Designing a minibinder against a DUF6036 domain-containing protein

The target is a DUF6036 domain-containing protein from Verrucomicrobiae: MEPKLALPRDFKELIALFLSHEVRFLIVGAYALGLHGRPRNTGDIDFWIEMSTENATRVVAALHEFFGPMPEIQPENFLSDDLMSQFGIEPMRIDILNSISGVEFAAAHSRRVEIDYSGIRIPFLSLSDLRANKLAAGRHKDLADLENLPEN

We start from this minibinder: KKRNNKLILYLFDEETGKLVVFPYKIENEETAEEDAKKALEEFKKEKGISDKMFEIMLDSLFNVVDKILNRQ

Structure prediction before any mutation:
Amino acid sequence: MEPKLALPRDFKELIALFLSHEVRFLIVGAYALGLHGRPRNTGDIDFWIEMSTENATRVVAALHEFFGPMPEIQPENFLSDDLMSQFGIEPMRIDILNSISGVEFAAAHSRRVEIDYSGIRIPFLSLSDLRANKLAAGRHKDLADLENLPEN
Amino acid sequence: KKRNNKLILYLFDEETGKLVVFPYKIENEETAEEDAKKALEEFKKEKGISDKMFEIMLDSLFNVVDKILNRQ
Repeated sequence: MEPKLALPRDFKELIALFLSHEVRFLIVGAYALGLHGRPRNTGDIDFWIEMSTENATRVVAALHEFFGPMPEIQPENFLSDDLMSQFGIEPMRIDILNSISGVEFAAAHSRRVEIDYSGIRIPFLSLSDLRANKLAAGRHKDLADLENLPEN
Repeated sequence: KKRNNKLILYLFDEETGKLVVFPYKIENEETAEEDAKKALEEFKKEKGISDKMFEIMLDSLFNVVDKILNRQ
């Protein structure tokens, strides 16, 4: 089955900036769930980023290009695994997560699923890692999400 | 596994042309929404946030708090 992805223009633009700045990231959350299960529109996009000084600097550079110079956005915000940053509101809400449950970034990135969308290659969390993340979280909503995913 | 318990909201206020930045840390999961709203009310008074911007920020704050606490 061919994946069907519908991204708002601003999300595609941010993804393109992350790619051009060589940011290491994976799309997780609702868009990843939609890719592997039933596609649906969502008003927010979730980026899981690698925590390293080099990557944090690249994330900040990309965000400054996207939003304009913002001294409040600093590399330290992307080096703490207990911090979540959210920009904007629906229908353009951007979440940046420094960690997710049950998976390590380097391994998950090596297993990433890349989808060609309008001339850019978008990296998504793999189905196996999405399942591992949902199992490790163990919440009622996470178990429901697992039932909507294809079998291993 | 370690859970996120800190958040930062970045919201552009189109009326003032300024970026509004609200950092917050969840201290008690059982009262998280009530505590977050009270903190935002104090922030509103300190920074002079309009009623309109406050409602926008409150919606985003509850969204992030729920994502962090999307609990078992």

Every structure and every change in binding here is computed, not measured.

1. L7M+L9P+R71F: probably a far worse binder than the start, which remains the working design. Originally, binder Leu9 rests on target Gln86, while Leu7 and Arg71 only graze the target. The variant cannot be placed reliably. Proline is a natural suspect, since it lacks a backbone NH and distorts strands, and binder residues 8 and 10 pair their backbones with a target strand.

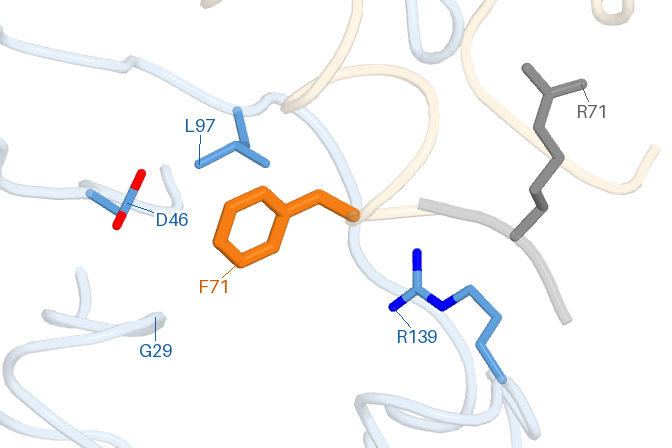
R71F, laid onto the earlier pose near target Asp46 and Arg139, with the old side chain gray, the new one orange and target residues blue. Each close-up shows one of several predicted models, with close polar atoms joined by dashes; the discussion ignores those that don't recur across predictions.

2. With K2R+R3N+K67N, the binder may well bind the target less avidly, so we keep the start. Lys67, on the binder's second helix, forms salt bridges with target Asp44, Asp46 and Asp95. A short, neutral asparagine hardly reaches this acidic cluster, which plausibly explains the loss, although binder position 2 also gives up a salt bridge to target Asp81.

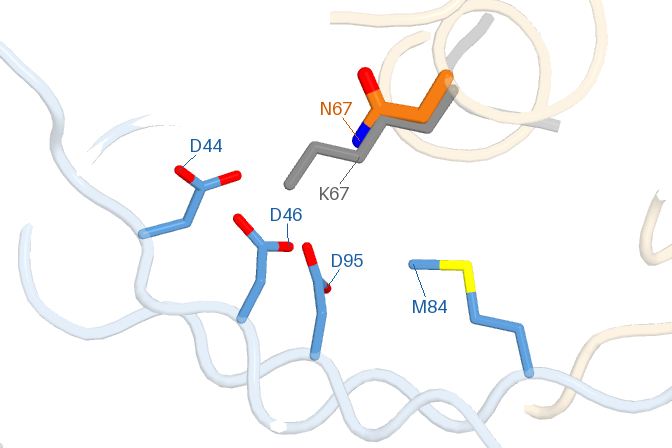
K67N beside target Asp44, Asp46, Met84 and Asp95.

3. With N4F+Y10E+S60R introduced, predicted affinity falls steeply. Tyr10, on the binder's first strand, lies against target Glu72, Ile73 and Phe87 and hydrogen-bonds to Asn77. No dependable pose emerges for the variant, but glutamate would put negative charge beside target Glu72, and binder Arg60 would face target Arg93, formerly the serine's hydrogen-bond partner. Either mismatch could hurt.

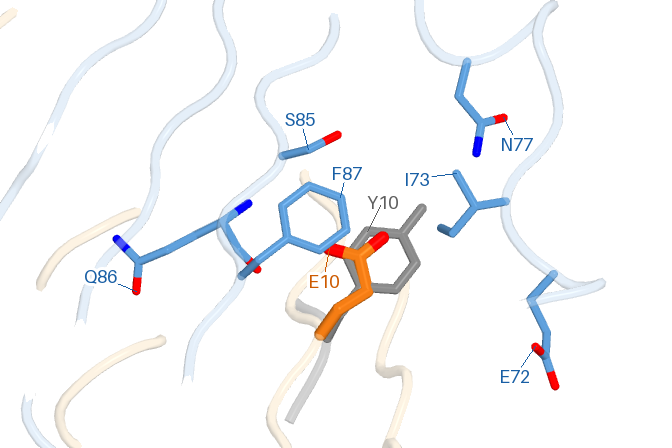
Y10E near target Glu72, Ile73, Asn77 and Phe87.

4. Variant K2N+L19Y, set against the target, shows a predicted gain in affinity and becomes the working design. On the binder's second strand, Leu19 touches target Met70 and Glu72; tyrosine instead meets Phe67 and Met70, hydrophobic partners that should suit its ring. Binder Tyr10 adds a hydrogen bond to the target's Glu72 backbone, while position 2 loses its salt bridge. The new ring is the likelier contributor, though the substitutions are not separated.

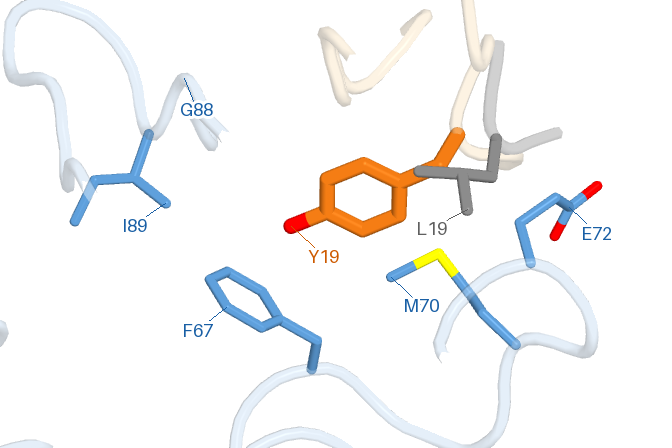
L19Y beside target Phe67, Met70 and Glu72.

5. The model's output for D59T+R71N is essentially unaltered binding, and we keep neither substitution. On the binder's second helix, Asp59 pairs with target Arg93, and Arg71, in the current pose, with target Asp46. Both salt bridges disappear with the neutral replacements, so they seem to contribute little overall.

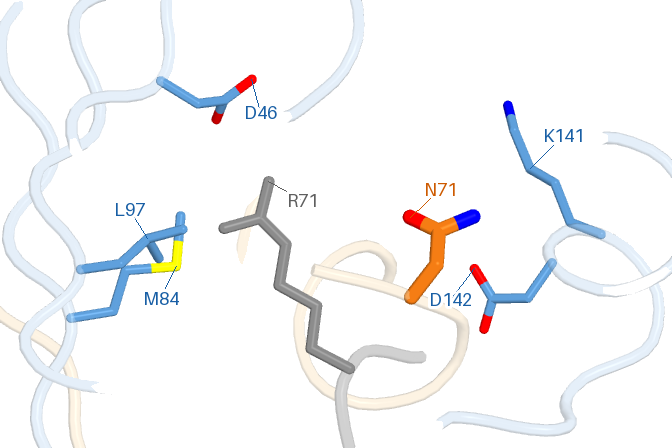
R71N near target Asp46, Leu97 and Asp142.

6. If we make N5A+L7F+N70E, binding is probably improved, and we carry all three forward. Binder Glu70 keeps the asparagine's contact with target Arg139 and adds a hydrogen bond from its backbone; negative charge may suit that neighborhood. Binder Ala5 loses a backbone bond to target Asp82, which swaps its salt bridge from binder Lys6 to Arg3. Binder Phe7 only brushes target Met84. No single substitution can take the credit.

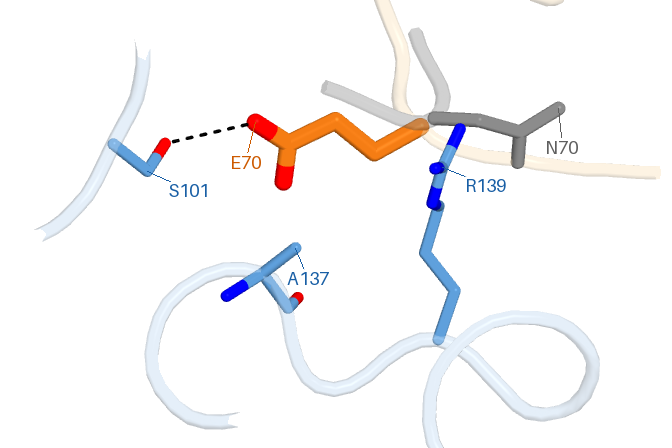
N70E beside target Ser101, Ala137 and Arg139.

7. Y10F+L11I+K47E: probably a worse binder than the working design. Binder Phe10 preserves ring packing and strand pairing, but without the hydroxyl it loses hydrogen bonds to target Asn77 and the Glu72 backbone. Binder residue 11 shifts from target Gly88 to Ile89, and residue 47 stays off the interface. The missing hydroxyl is the simplest explanation.

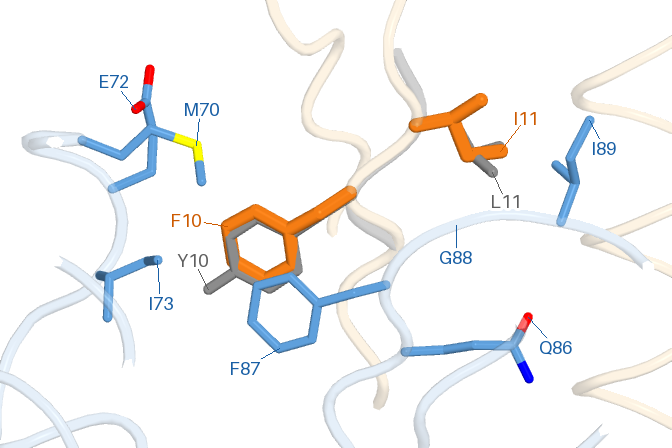
Y10F+L11I near target Glu72, Phe87, Gly88 and Ile89.

8. With N4Y+K6H+Y10H, the binder may well hold the target far less avidly. Binder His10 retains strand pairing but loses target Glu72, Ile73 and Asn77, and binder His6 drops the hydrogen bond to target Ser80. Tyr4, in the binder's opening loop, gains packing on target Leu83, Met84 and Leu97, apparently without compensating.

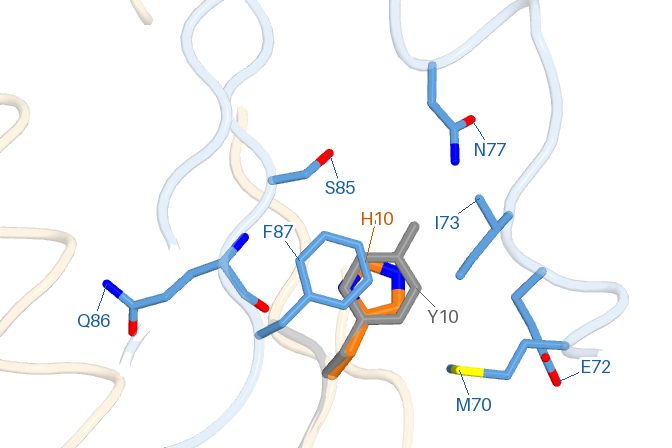
Y10H among target Met70, Glu72, Asn77 and Phe87.

9. With R3I+Y10K+I56V introduced, computed affinity drops sharply, and the binder's placement becomes uncertain. Binder Arg3 normally pairs with target Asp82, while binder Ile56 merely skims target Ile89. Lysine at binder position 10 offers neither a flat ring nor a hydroxyl, making it the likeliest cause.

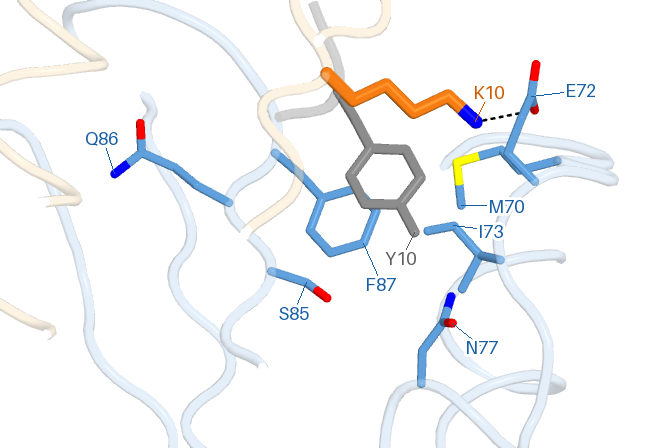
Y10K near target Glu72, Ile73, Asn77 and Phe87.

10. Variant Y10F+N63H shows a predicted loss in affinity. Binder Phe10 again packs well but lacks the hydroxyl's hydrogen bonds. On the second helix, binder residue 63 trades a hydrogen bond to target Gln86 for one to Asp44. Seeing phenylalanine lose with different companions strengthens the inference that this site favors both parts of tyrosine.

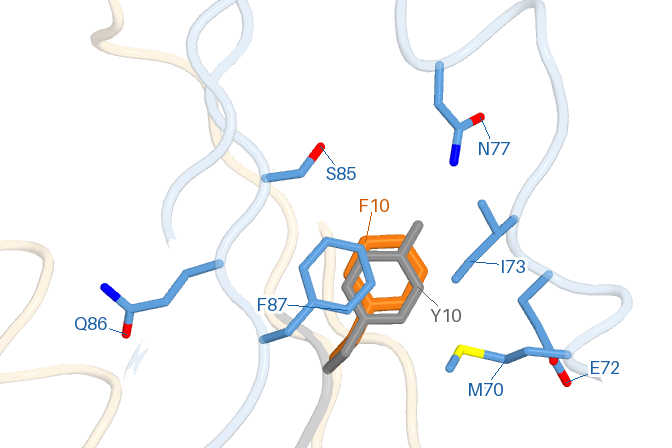
Y10F among target Met70, Glu72, Asn77 and Phe87.

11. For N4A+A5S+L69I, modelled binding is much the same, and the working design stands. Binder Ala4, like the asparagine, scarcely meets the target. Binder Ser5 restores a backbone hydrogen bond with target Asp82, and binder Ile69 makes one to target Arg139. Lost contacts, including binder Ile68 against target Met84, may offset these additions.

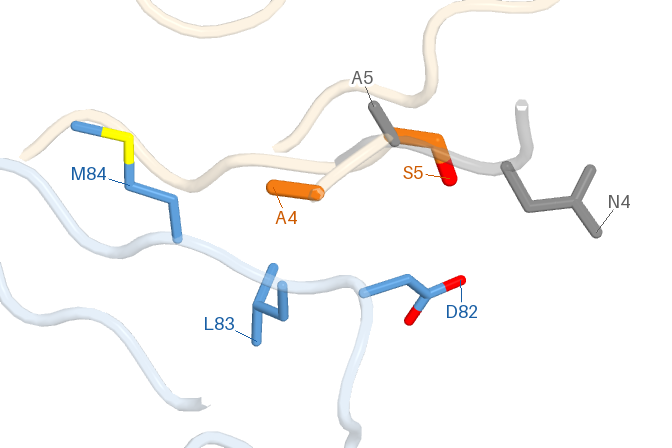
N4A+A5S beside target Asp82, Leu83 and Met84, with the old binder laid onto the new pose.

12. If we make I8V+E70M+Q72W, binding is probably little changed, so none is kept. Binder Val8 preserves isoleucine's contacts, while position 70 loses its backbone bond to target Arg139. The binder's last residue leaves target Lys141 and, as tryptophan, lies against Val28, Gly29 and Leu97, pairing its backbone with Ser101. The contacts do not explain why this brings no net benefit.

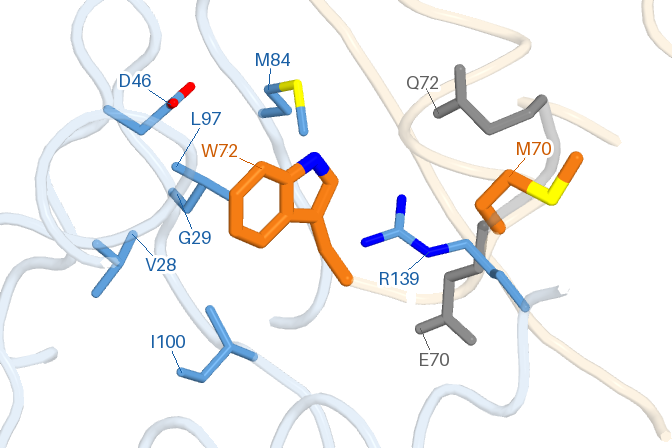
E70M+Q72W near target Val28, Leu97 and Arg139, with the old binder superposed on the new pose.

13. L69D+R71L+Q72M: probably a better binder, and our new working design. Binder residues 69 and 71 previously just graze target Arg139. Now Asp69 forms a salt bridge with it, and Leu71 settles against target Gly29, Asp46 and Leu97, its backbone bonding to Ser101 and Asn133. Binder Met72 moves from target Lys141 onto Asp82, Leu83, Met84 and Leu97. Binder Asp66 and Glu70 also gain salt bridges, to target Arg139 and Lys134 respectively. Hydrophobic packing and complementary charge seem to anchor the binder's tail together.

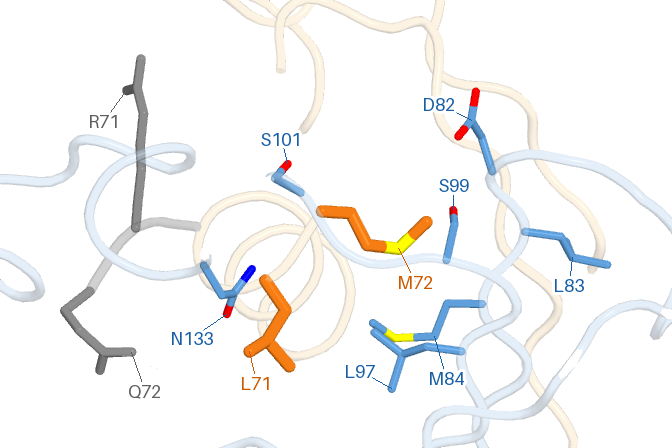
R71L+Q72M near target Met84, Leu97, Ser101 and Asn133, with the old binder laid onto the new pose.

14. With K6M+K67R+M72S, the binder may well bind much less avidly. Binder Met6 cannot make lysine's hydrogen bonds to target Ser80 and Asp81, and binder Ser72 loses methionine's packing. Binder Arg67 still bridges the acidic cluster, but leaves target Met84 and approaches the positive Arg93. All three substitutions could contribute.

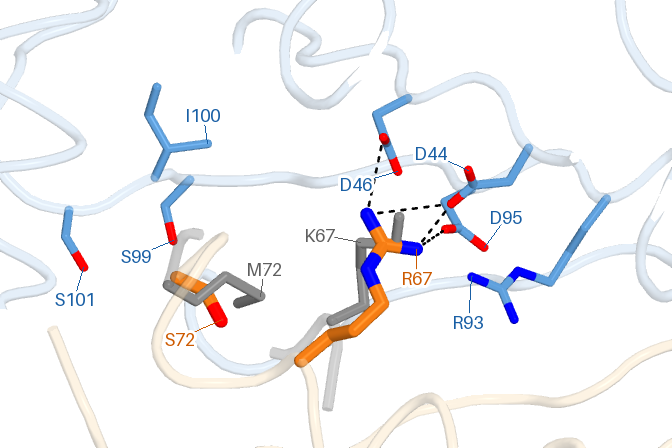
K67R+M72S beside target Asp44, Asp46, Arg93, Asp95 and Ser101.

15. With V21F+K67S+E70Y introduced, expected affinity falls a long way. Binder Ser67 abandons the acidic cluster, and binder Tyr70 loses the salt bridge to target Lys134. Binder Phe21 adds target Ile73 to valine's contact with Glu72, but the lost charge pairs probably outweigh that, echoing step 2.

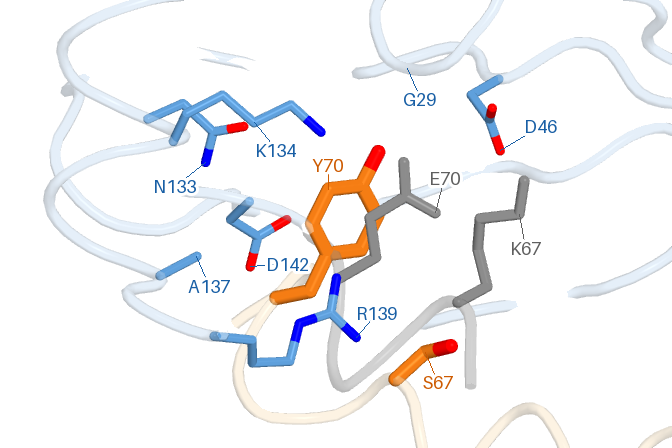
K67S+E70Y near target Asp46, Lys134, Arg139 and Asp142.

16. Variant K6E+S60A+N63E brings a computed loss in affinity. Binder Glu6 loses the hydrogen bonds to target Ser80 and Asp81 and places negative charge by an acidic loop, a plausible liability. Binder Glu63 gains a salt bridge to target Arg93 but sits near Glu90 and loses its bond to Gln86, which now bonds to the backbone of binder Ala60.

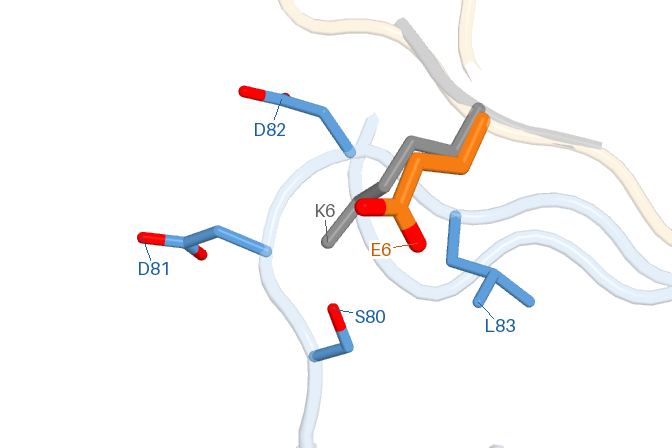
K6E beside target Ser80, Asp81, Asp82 and Leu83.

17. The model's output for L11V+V64I+L71V is roughly unaltered binding, so we leave the working design alone. Binder Val11 loses contact with target Gly88, while binder Ile64 keeps target Met84 and Gln86. Binder Val71 retains its backbone hydrogen bonds and rests on target Leu97 and Ile100. These positions appear to tolerate modest aliphatic exchanges.

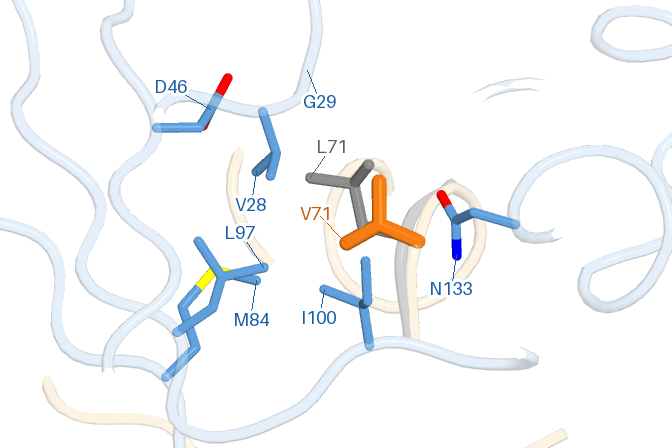
L71V near target Gly29, Leu97, Ile100 and Asn133.

18. If we make S60M+I68Y+D69N, binding is probably compromised. Binder Met60 turns glancing contacts with target Gln86 and Gly88 into packing. However, binder Tyr68 loses isoleucine's contact with target Met84, and neutral Asn69 loses the salt bridge to target Arg139. Those losses may loosen the end of the helix.

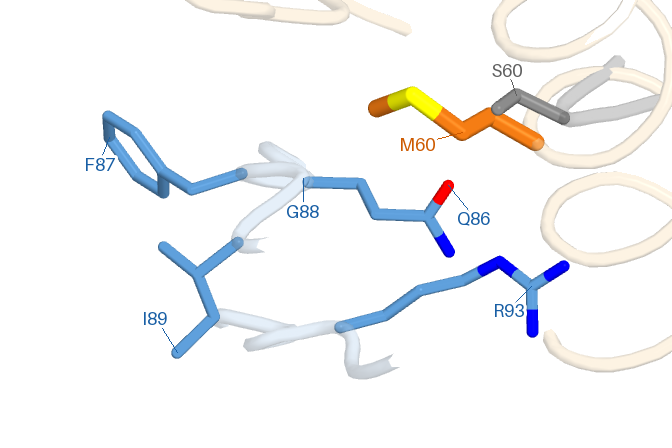
S60M beside target Gln86, Gly88 and Arg93.

19. K6R+V64W: probably a far worse binder. Binder Arg6 loses the bond to target Asp81, yet keeps Ser80 and gains a salt bridge with Asp82. Binder Trp64 holds target Met84 but loses Gln86, while binder Ile68 loses its packing and Asp69 its salt bridge. Since isoleucine appears tolerated at position 64, tryptophan's bulk may be pushing the helix away.

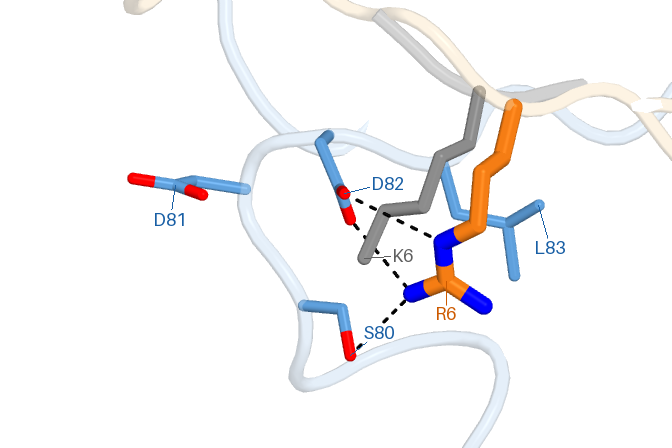
K6R beside target Ser80, Asp81, Asp82 and Leu83.

The best design overall comes from step 13. It combines the substitutions of steps 4, 6 and 13, K2N+N5A+L7F+L19Y+L69D+N70E+R71L+Q72M, and is predicted to bind far better than the start, with a confidently modelled interface.

Its sequence is: KNRNAKFILYLFDEETGKYVVFPYKIENEETAEEDAKKALEEFKKEKGISDKMFEIMLDSLFNVVDKIDELM

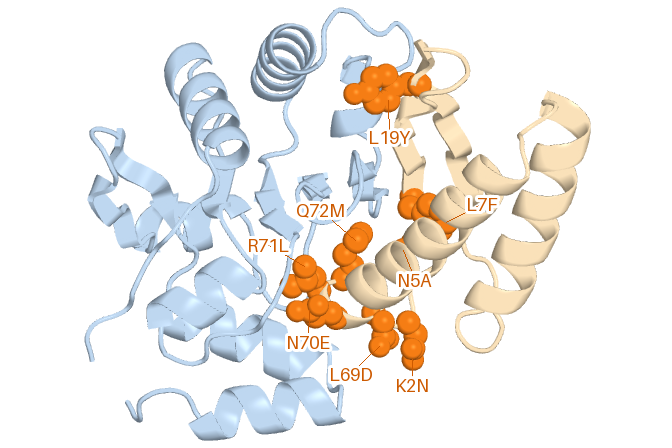
The final complex, with the target pale blue, the binder pale orange and side chains that differ from the start as orange spheres.

So what does this target want? Because substitutions come in groups, preferences at single positions remain inferences. The predictions favor a binder strand whose residues 6, 8 and 10 pair with the target backbone from Asp82 to Gly88. They favor lysine at binder position 6 for hydrogen bonding, tyrosine at 10 for both ring and hydroxyl, and tyrosine at 19 against target Met70.

Along the binder's second helix, they favor modest aliphatic side chains at 64 and 68 against target Met84, lysine at 67 for the target's acidic cluster, and acidic residues at 66, 69 and 70 facing target Arg139 and Lys134. Hydrophobic binder residues at 71 and 72 complete the interface around target Leu97. The predictions argue against proline in the binder's pairing strand, replacing Tyr10, an acid at 6, a bulky ring at 64 or 68, and a short polar side chain at 67 or 72.